A binder for the dephospho-CoA kinase-like protein of Ignicoccus hospitalis faces a mixed chemical problem. The site combines an exposed strand, a partly hydrophobic helix and loops bearing both acids and bases, so a helical minibinder has to cover nonpolar surface without stranding the polar groups around it.

Target sequence: MVTAGLPGSGKGTFAEVAKALGIPVIVMGDIVREEAKKRNLELTSDNLAKVAAELRAKHGKDVLAKLVIDRIEREYKESCVVLVDGCRAPEELETFKRYTKVIVVAIEAPFELRAERLSSRARADDRGNVVEILKKRDEKEIELGVKKIMEMADFIIPNTRDVEDFVERAKLLLKGVLKEACDA

Starting binder, 90 residues: MTEEQRKKFEKYKKKLLKLREAAREDLIEILKKVSKKVLKEIKKKEKLLKKIYKGQVDELGLEIAAENYDIILSIQMYVFMVKMFYERHQ

Folding the sequences together gives this model.
């Protein structure tokens, strides 16, 4: 299972619900953090972005997907469903599809709500800066192809209300998928 | 009951078991064809669902999705169930 959503859409909450249901979760960003640690780099946003870009430039746009597959083979081979969080490129999705059956979940939230979630801990005078930062992050994610992945979704889950509502939606979706995918 | 009658009964039972298996195989083949047609029609409903939310969605589209999530999830689960059935019987 692969989740796709713009920053602040609720992917983290969806992943926590999956964990609570016993679904292994692999965060693609953790692959990049592990590589940065191997290179003795500080885990700053800039260093992680550079490592990710270099891996893709050197080994192809699907390099992180290949590393995730290697981890699944080592650690989660017996698992019926594995959740991959942070798939951003269509090439990564294609590599997953060559490996196994892939279920794509698009998590949808409006820009204003995503901006509110990101600014909830910011000072009021910094909220305009949060909006500009989020616009730039959305542009980066769209450049990588996140919007194209979301258009391929098997499941769309809206996150427009409170967290308890989203948790209930996520539970319904995940339990349904587990029933249909694991009862074969 | 004679030994010959018992042998004839066992031979007839063997023929019935073969017929049951053949009928089961015919049922699976019919369900495979039906699921392919159903998959084609359900994909049309899936496309219509996506049109209602207009891709990357304005705020109204997402509010409609939120109000009707039980219906949306049901449609998506029906599509998923047909896809899974079709793939199992390829």

At the outset the binder's third helix supplies most of the interface, laying Tyr69, Leu73, Met77 and Phe80 against the target's strand around Phe155 and its helix around Leu173. Each step makes one or more swaps in the incumbent, the best design so far, and is judged against it. Every structure here, and every gain, loss or tie, is a computed estimate rather than a measurement.

Step 1. Swapping alanine 66 to aspartate, in the binder's third helix, appears to improve predicted binding greatly. Ala66 rests against the target's Pro158 and Arg161, with a backbone hydrogen bond to Arg169. Asp66 keeps the Pro158 contact, touches and hydrogen-bonds to Thr160, and forms a salt bridge with Arg169. A short acid plausibly suits this arginine-rich corner. Elsewhere, binder Tyr53 gains a hydrogen bond to target Glu108, binder Glu59 no longer sits near target Glu112, and binder Leu73 loses some packing. The variant becomes the incumbent.

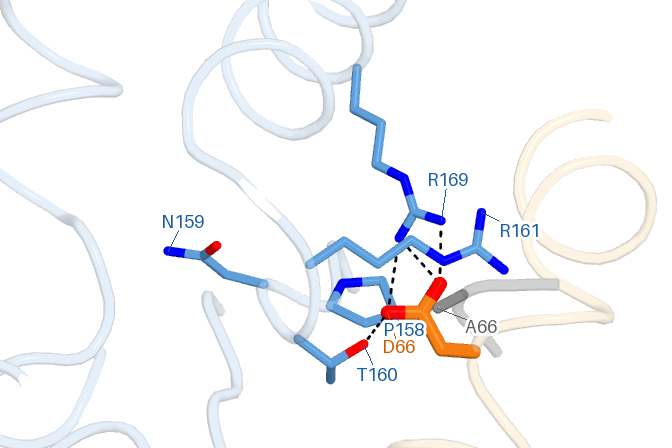
Alanine 66 to aspartate near the target's Pro158, Thr160, Arg161 and Arg169, with the old side chain gray, the new one orange and target residues blue. Here and below, any dashes link polar atoms that lie close in one sampled model; some don't hold up in repeat predictions, and the text doesn't count them.

Step 2. Glutamate 63 to proline gives a large predicted affinity loss. Glu63, early in the binder's third helix, lies against the target's Pro110. The variant cannot be placed on the target reliably, so there are no new contacts to read. Proline lacks a backbone NH and restricts the chain's geometry, which may disturb this end of the helix.

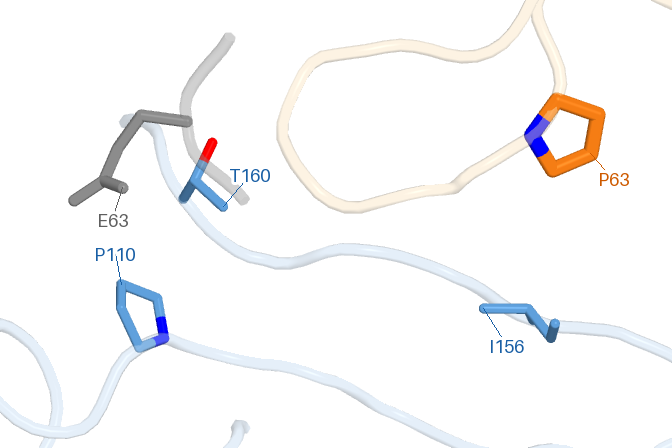
Glutamate 63 to proline, laid onto the earlier design's pose, with the target's Pro110, Ile156 and Thr160.

Step 3. The lysine 83 to tyrosine variant is a drop, predicted to bind far worse. Lys83, toward the other end of the same helix, forms a salt bridge with the target's Asp154. With tyrosine, no dependable binding mode emerges. A bulky neutral ring is presumably a poor substitute for a flexible cation beside an acid.

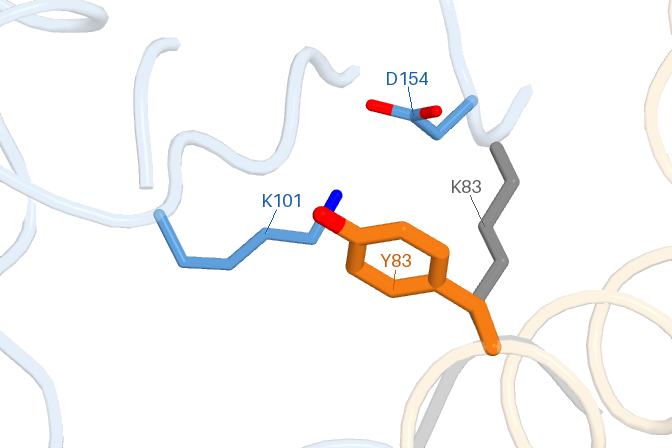
Lysine 83 to tyrosine, with the target's Lys101 and Asp154.

Step 4. Isoleucine 64 to lysine appears to have no effect on predicted binding. Neither side chain at this third-helix position holds a lasting contact with the target, which probably explains the tolerance. Nearby, binder Asp66 gains a hydrogen bond to the backbone of target Thr160 but also approaches the like-charged Asp165. The incumbent stays.

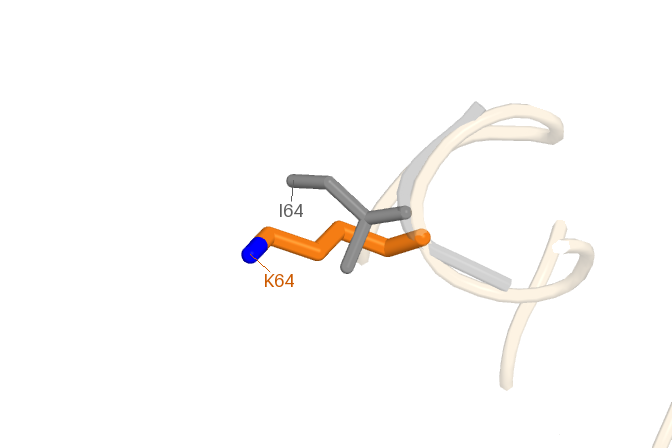
Isoleucine 64 to lysine, with no target residue close enough to be drawn.

Step 5. Methionine 77 to phenylalanine brings a steep predicted affinity loss. Met77, midway along the binder's third helix, sits against the target's Phe155 and Gly176, and the variant yields no trustworthy complex. Phenylalanine is also hydrophobic, though more rigid. The contacts do not show why it fares badly in this design.

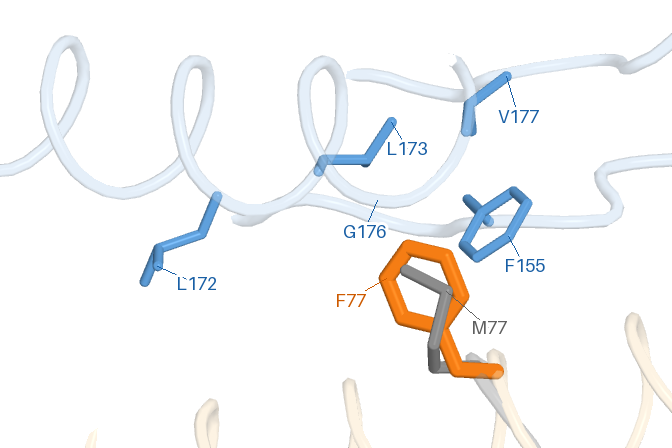
Methionine 77 to phenylalanine, with the target's Phe155, Leu172, Leu173, Gly176 and Val177.

Step 6. The aspartate 66 to lysine variant is dropped, with much weaker computed binding. The swap removes the acid that pairs with the target's Arg169 and hydrogen-bonds to Thr160, and the model no longer settles on a pose. Repulsion from Arg169 and Arg161 is a likely cause. At this binder position the predictions now run from acid, through neutral alanine, down to base.

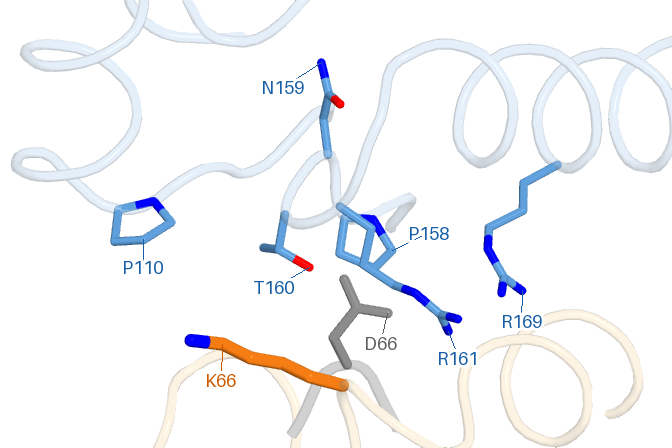
Aspartate 66 to lysine, with the target's Pro110, Pro158, Thr160, Arg161 and Arg169.

Step 7. Tyrosine 53 to histidine, together with methionine 77 to phenylalanine, appears to improve predicted binding. In the binder's second helix, His53 does what Tyr53 did, hydrogen-bonding to the target's Glu108 and leaning on Glu108 and Ile156. Phe77 retains the contacts with target Phe155 and Gly176 and extends to Leu173, while binder Leu62 loses touch with target Pro110.

The same phenylalanine fared very badly alone, so its effect depends on context. Perhaps the smaller ring at 53 lets the helices settle in a way that accommodates it, but the contacts do not establish this, and His53 is untested alone. The gain belongs to the pair, and both enter the incumbent.

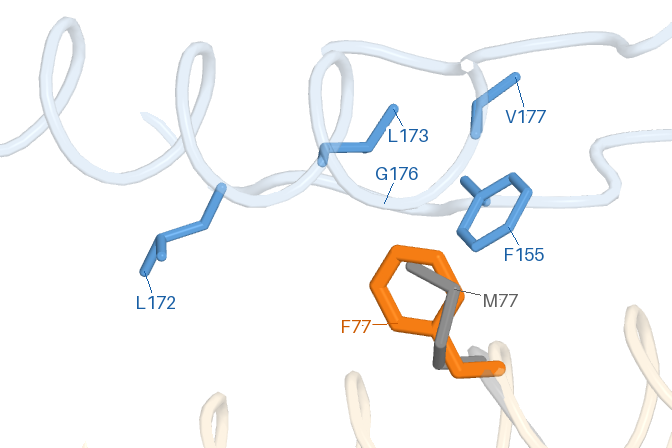
Methionine 77 to phenylalanine, one of this step's two swaps, with the target's Phe155, Leu172, Leu173, Gly176 and Val177.

Step 8. Glutamate 67 to leucine gives a large predicted affinity loss. Glu67, in the binder's third helix, forms a salt bridge with the target's Arg161, and the leucine variant finds no convincing placement. Putting a hydrocarbon beside a guanidinium group removes charge pairing, which may account for the result.

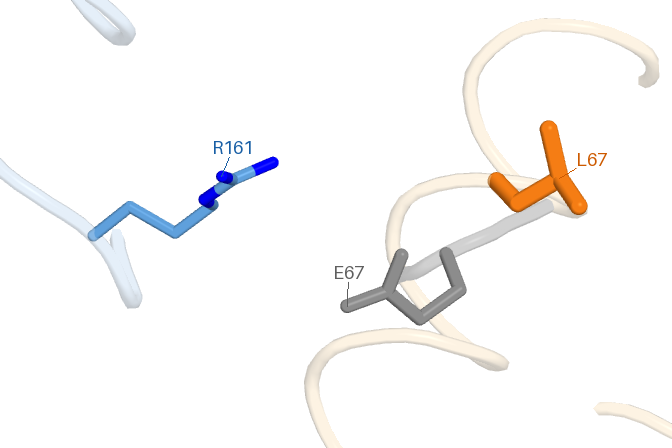
Glutamate 67 to leucine, with the target's Arg161.

Step 9. The phenylalanine 85 to histidine variant is a keeper, predicted to bind the target better. Neither residue, late in the binder's third helix, consistently touches the target. The visible change is that binder Phe77 now reaches target Val177. A more polar ring may subtly alter how the helix sits, but direct contacts do not explain the gain. His85 joins the incumbent.

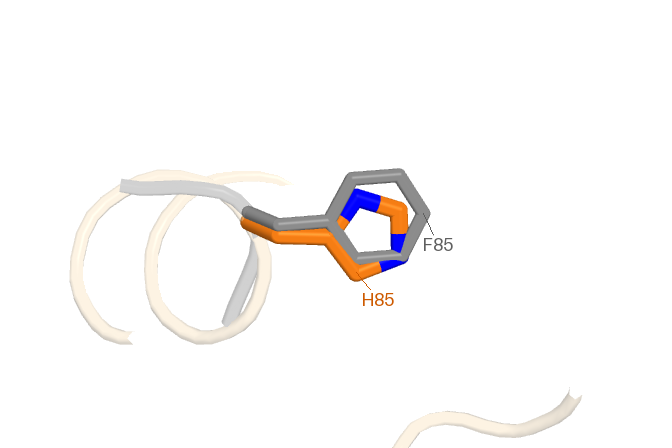
Phenylalanine 85 to histidine, with no target residue near enough to be drawn.

Step 10. Phenylalanine 80 to isoleucine appears to impair predicted binding. The binder's Phe80 spans the target's Ile103, Phe155, Val177 and Glu180, whereas Ile80 reaches only Asp154 and Phe155. The shorter, branched side chain seems unable to fill the space between strand and helix. New packing by binder Leu73 and Met84 does not make up the difference, and binder Arg88 loses its hydrogen bond to the backbone of target Ala181.

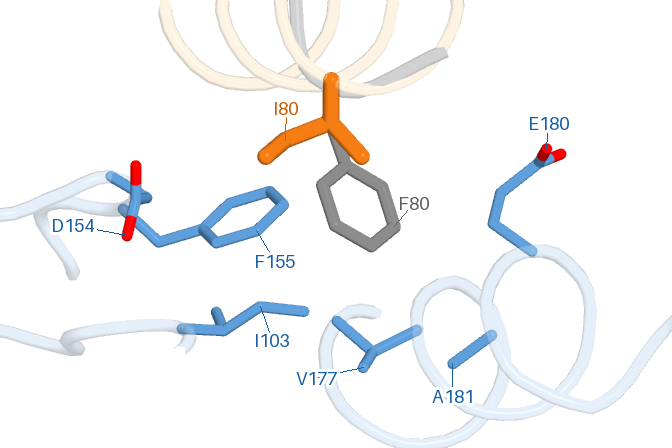
Phenylalanine 80 to isoleucine, with the target's Ile103, Asp154, Phe155, Val177, Glu180 and Ala181.

Step 11. Tyrosine 69 to phenylalanine comes out at predicted affinity parity. Either ring, projecting from the binder's third helix, lies against the target's Ile157, Pro158 and Arg169. The ring apparently does the work and the hydroxyl adds little. The incumbent keeps Tyr69.

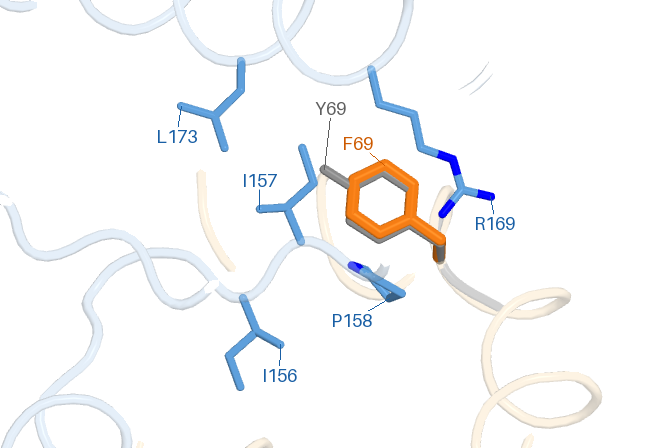
Tyrosine 69 to phenylalanine, with the target's Ile156, Ile157, Pro158, Arg169 and Leu173.

Step 12. The glutamate 87 to aspartate variant shows no gain and no loss in computed binding. Near the binder's C-terminus, Glu87 both rests against the target's Lys101 and forms a salt bridge with it. Asp87 gives up the packing but keeps the bridge, suggesting that reach matters little while the charge remains. Glu87 stays.

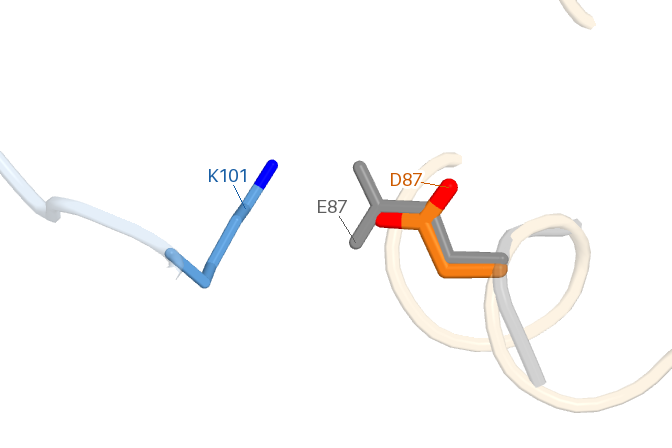
Glutamate 87 to aspartate, with the target's Lys101.

Step 13. Glutamate 63 to leucine, combined with arginine 88 to glutamate, appears to impair predicted binding severely. Binder Glu63 only grazes the target's Pro110, Leu113 and Thr160, and Leu63 makes no lasting contact. Binder Arg88 hydrogen-bonds to the backbone of target Glu180 and Ala181, while Glu88 loses hold entirely. Carbonyls near a helix's C-terminal end suit a positive donor, so the charge reversal is a plausible cause, though the two swaps cannot be separated. Binder Lys50 and Asp66 also shed contacts, while Leu62 and Leu73 pick some up.

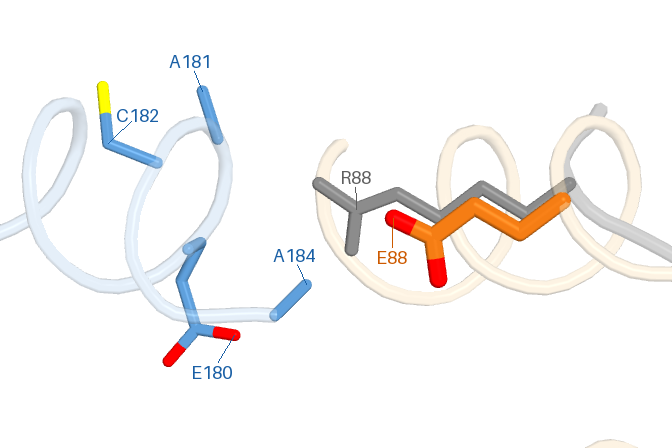
Arginine 88 to glutamate, one of this step's two swaps, with the target's Glu180, Ala181, Cys182 and Ala184.

Step 14. Leucine 62 to tyrosine with glutamate 87 to tryptophan gives a predicted affinity loss. At the start of the binder's third helix, Tyr62 keeps leucine's contacts with the target's Glu108 and Thr160 but trades Ala109 for Pro110. Binder Trp87 lies against target Lys101 without the salt bridge. Binder Asp66, Phe77 and Arg88 lose contacts too, and Asp66 nears target Asp165. Added bulk at both ends may unseat the helix, but neither swap can be blamed individually.

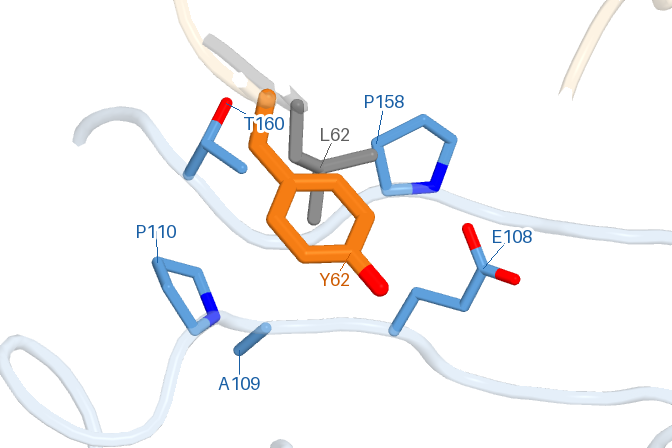
Leucine 62 to tyrosine, one of this step's two swaps, with the target's Glu108, Ala109, Pro110, Pro158 and Thr160.

Step 15. The variant with glutamate 46 to asparagine and glutamate 87 to aspartate is predicted to bind about as well as the incumbent. Glu46, in the binder's second helix, sits near the target's like-charged Asp154, and Asn46 has no persistent contact. Binder Asp87 keeps the salt bridge to target Lys101, this time with the packing too. Since Asp87 alone is also neutral, the apparent repulsion at 46 probably costs little. Neither swap is kept.

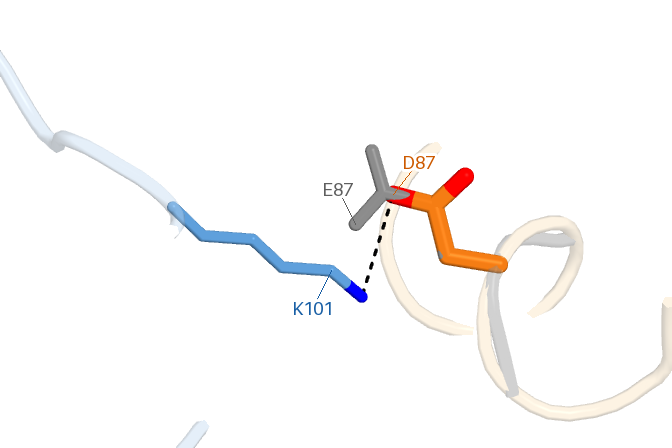
Glutamate 87 to aspartate, one of this step's two swaps, with the target's Lys101.

Step 16. Lysine 50 to serine appears to leave predicted binding unchanged. From the binder's second helix, Lys50 donates hydrogen bonds to the backbone of the target's Glu151 and Ala153. Serine makes no such contact, while binder Ile72 gains one with target Ile156. The lysine's bonds may be worth little in competition with water, or the new packing may offset their loss. Lys50 stays.

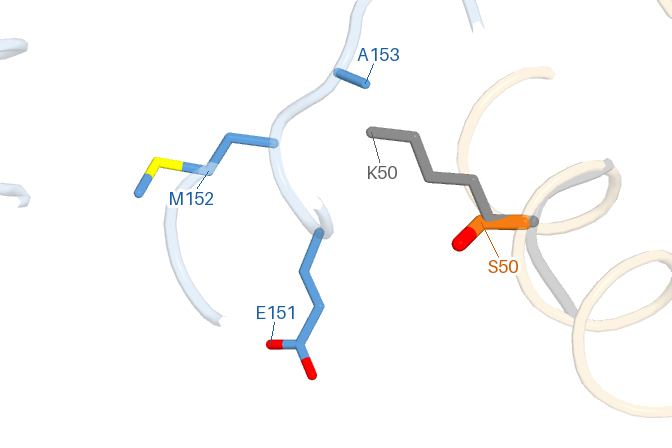
Lysine 50 to serine, with the target's Glu151, Met152 and Ala153.

Step 17. Glutamate 67 to aspartate gives predicted affinity parity. In the current incumbent, Glu67 only brushes the target's Arg161, whereas Asp67 forms a salt bridge with it. Set beside the leucine result, this suggests that having an acid here matters more than the exact geometry of the pairing. Glu67 stays.

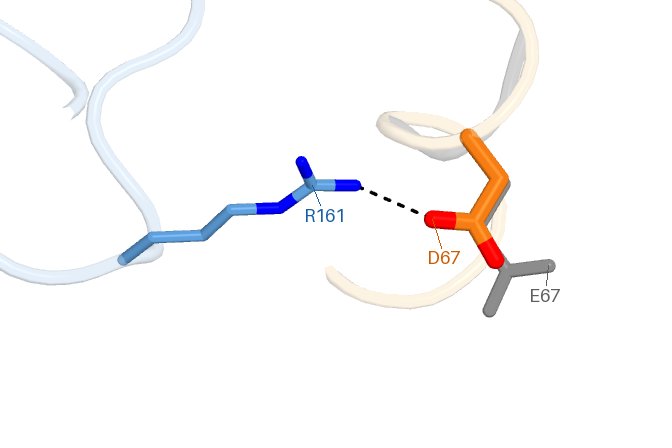
Glutamate 67 to aspartate, with the target's Arg161.

The best design overall is the one from step 9, carrying alanine 66 to aspartate, tyrosine 53 to histidine, methionine 77 to phenylalanine and phenylalanine 85 to histidine. It is predicted to bind far better than the starting design, with a confidently modelled interface.

Final binder: MTEEQRKKFEKYKKKLLKLREAAREDLIEILKKVSKKVLKEIKKKEKLLKKIHKGQVDELGLEIADENYDIILSIQFYVFMVKMHYERHQ

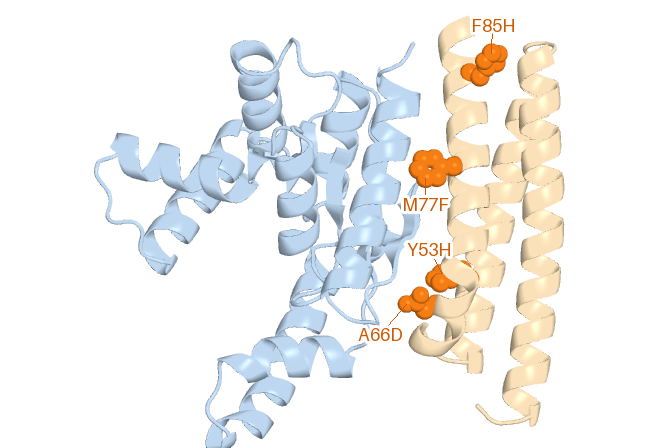
The whole final complex, with the target pale blue, the binder pale orange and side chains that differ from the start as orange spheres.

For this target, the predictions favor a helix with an aromatic middle and matched charges on either side. The clearest single gain is aspartate at binder position 66, which in the final model hydrogen-bonds to the target's Thr160 and pairs with Arg161 and Arg169. Either acid serves at 67. In the middle, position 69 takes tyrosine or phenylalanine against target Ile157 and Pro158, and 80 prefers phenylalanine across target Ile103, Phe155 and Val177. Phenylalanine at 77 covers target Phe155, Leu173, Gly176 and Val177, but is favored only in the company of binder His53. Binder Gln76, never varied, hydrogen-bonds to the backbone of target Ile156.

Toward the binder's C-terminus, the predictions favor lysine at 83 for target Asp154 and, for unclear reasons, histidine at 85. They accept either acid at 87 for target Lys101 and, less conclusively, support keeping Arg88 at the target's helix end. Binder positions 46, 50 and 64 tolerate the swaps tried. The models disfavor lysine at 66, leucine at 67, proline at 63, tyrosine at 83, the smaller isoleucine at 80, and bulky aromatics at 62 and 87 together.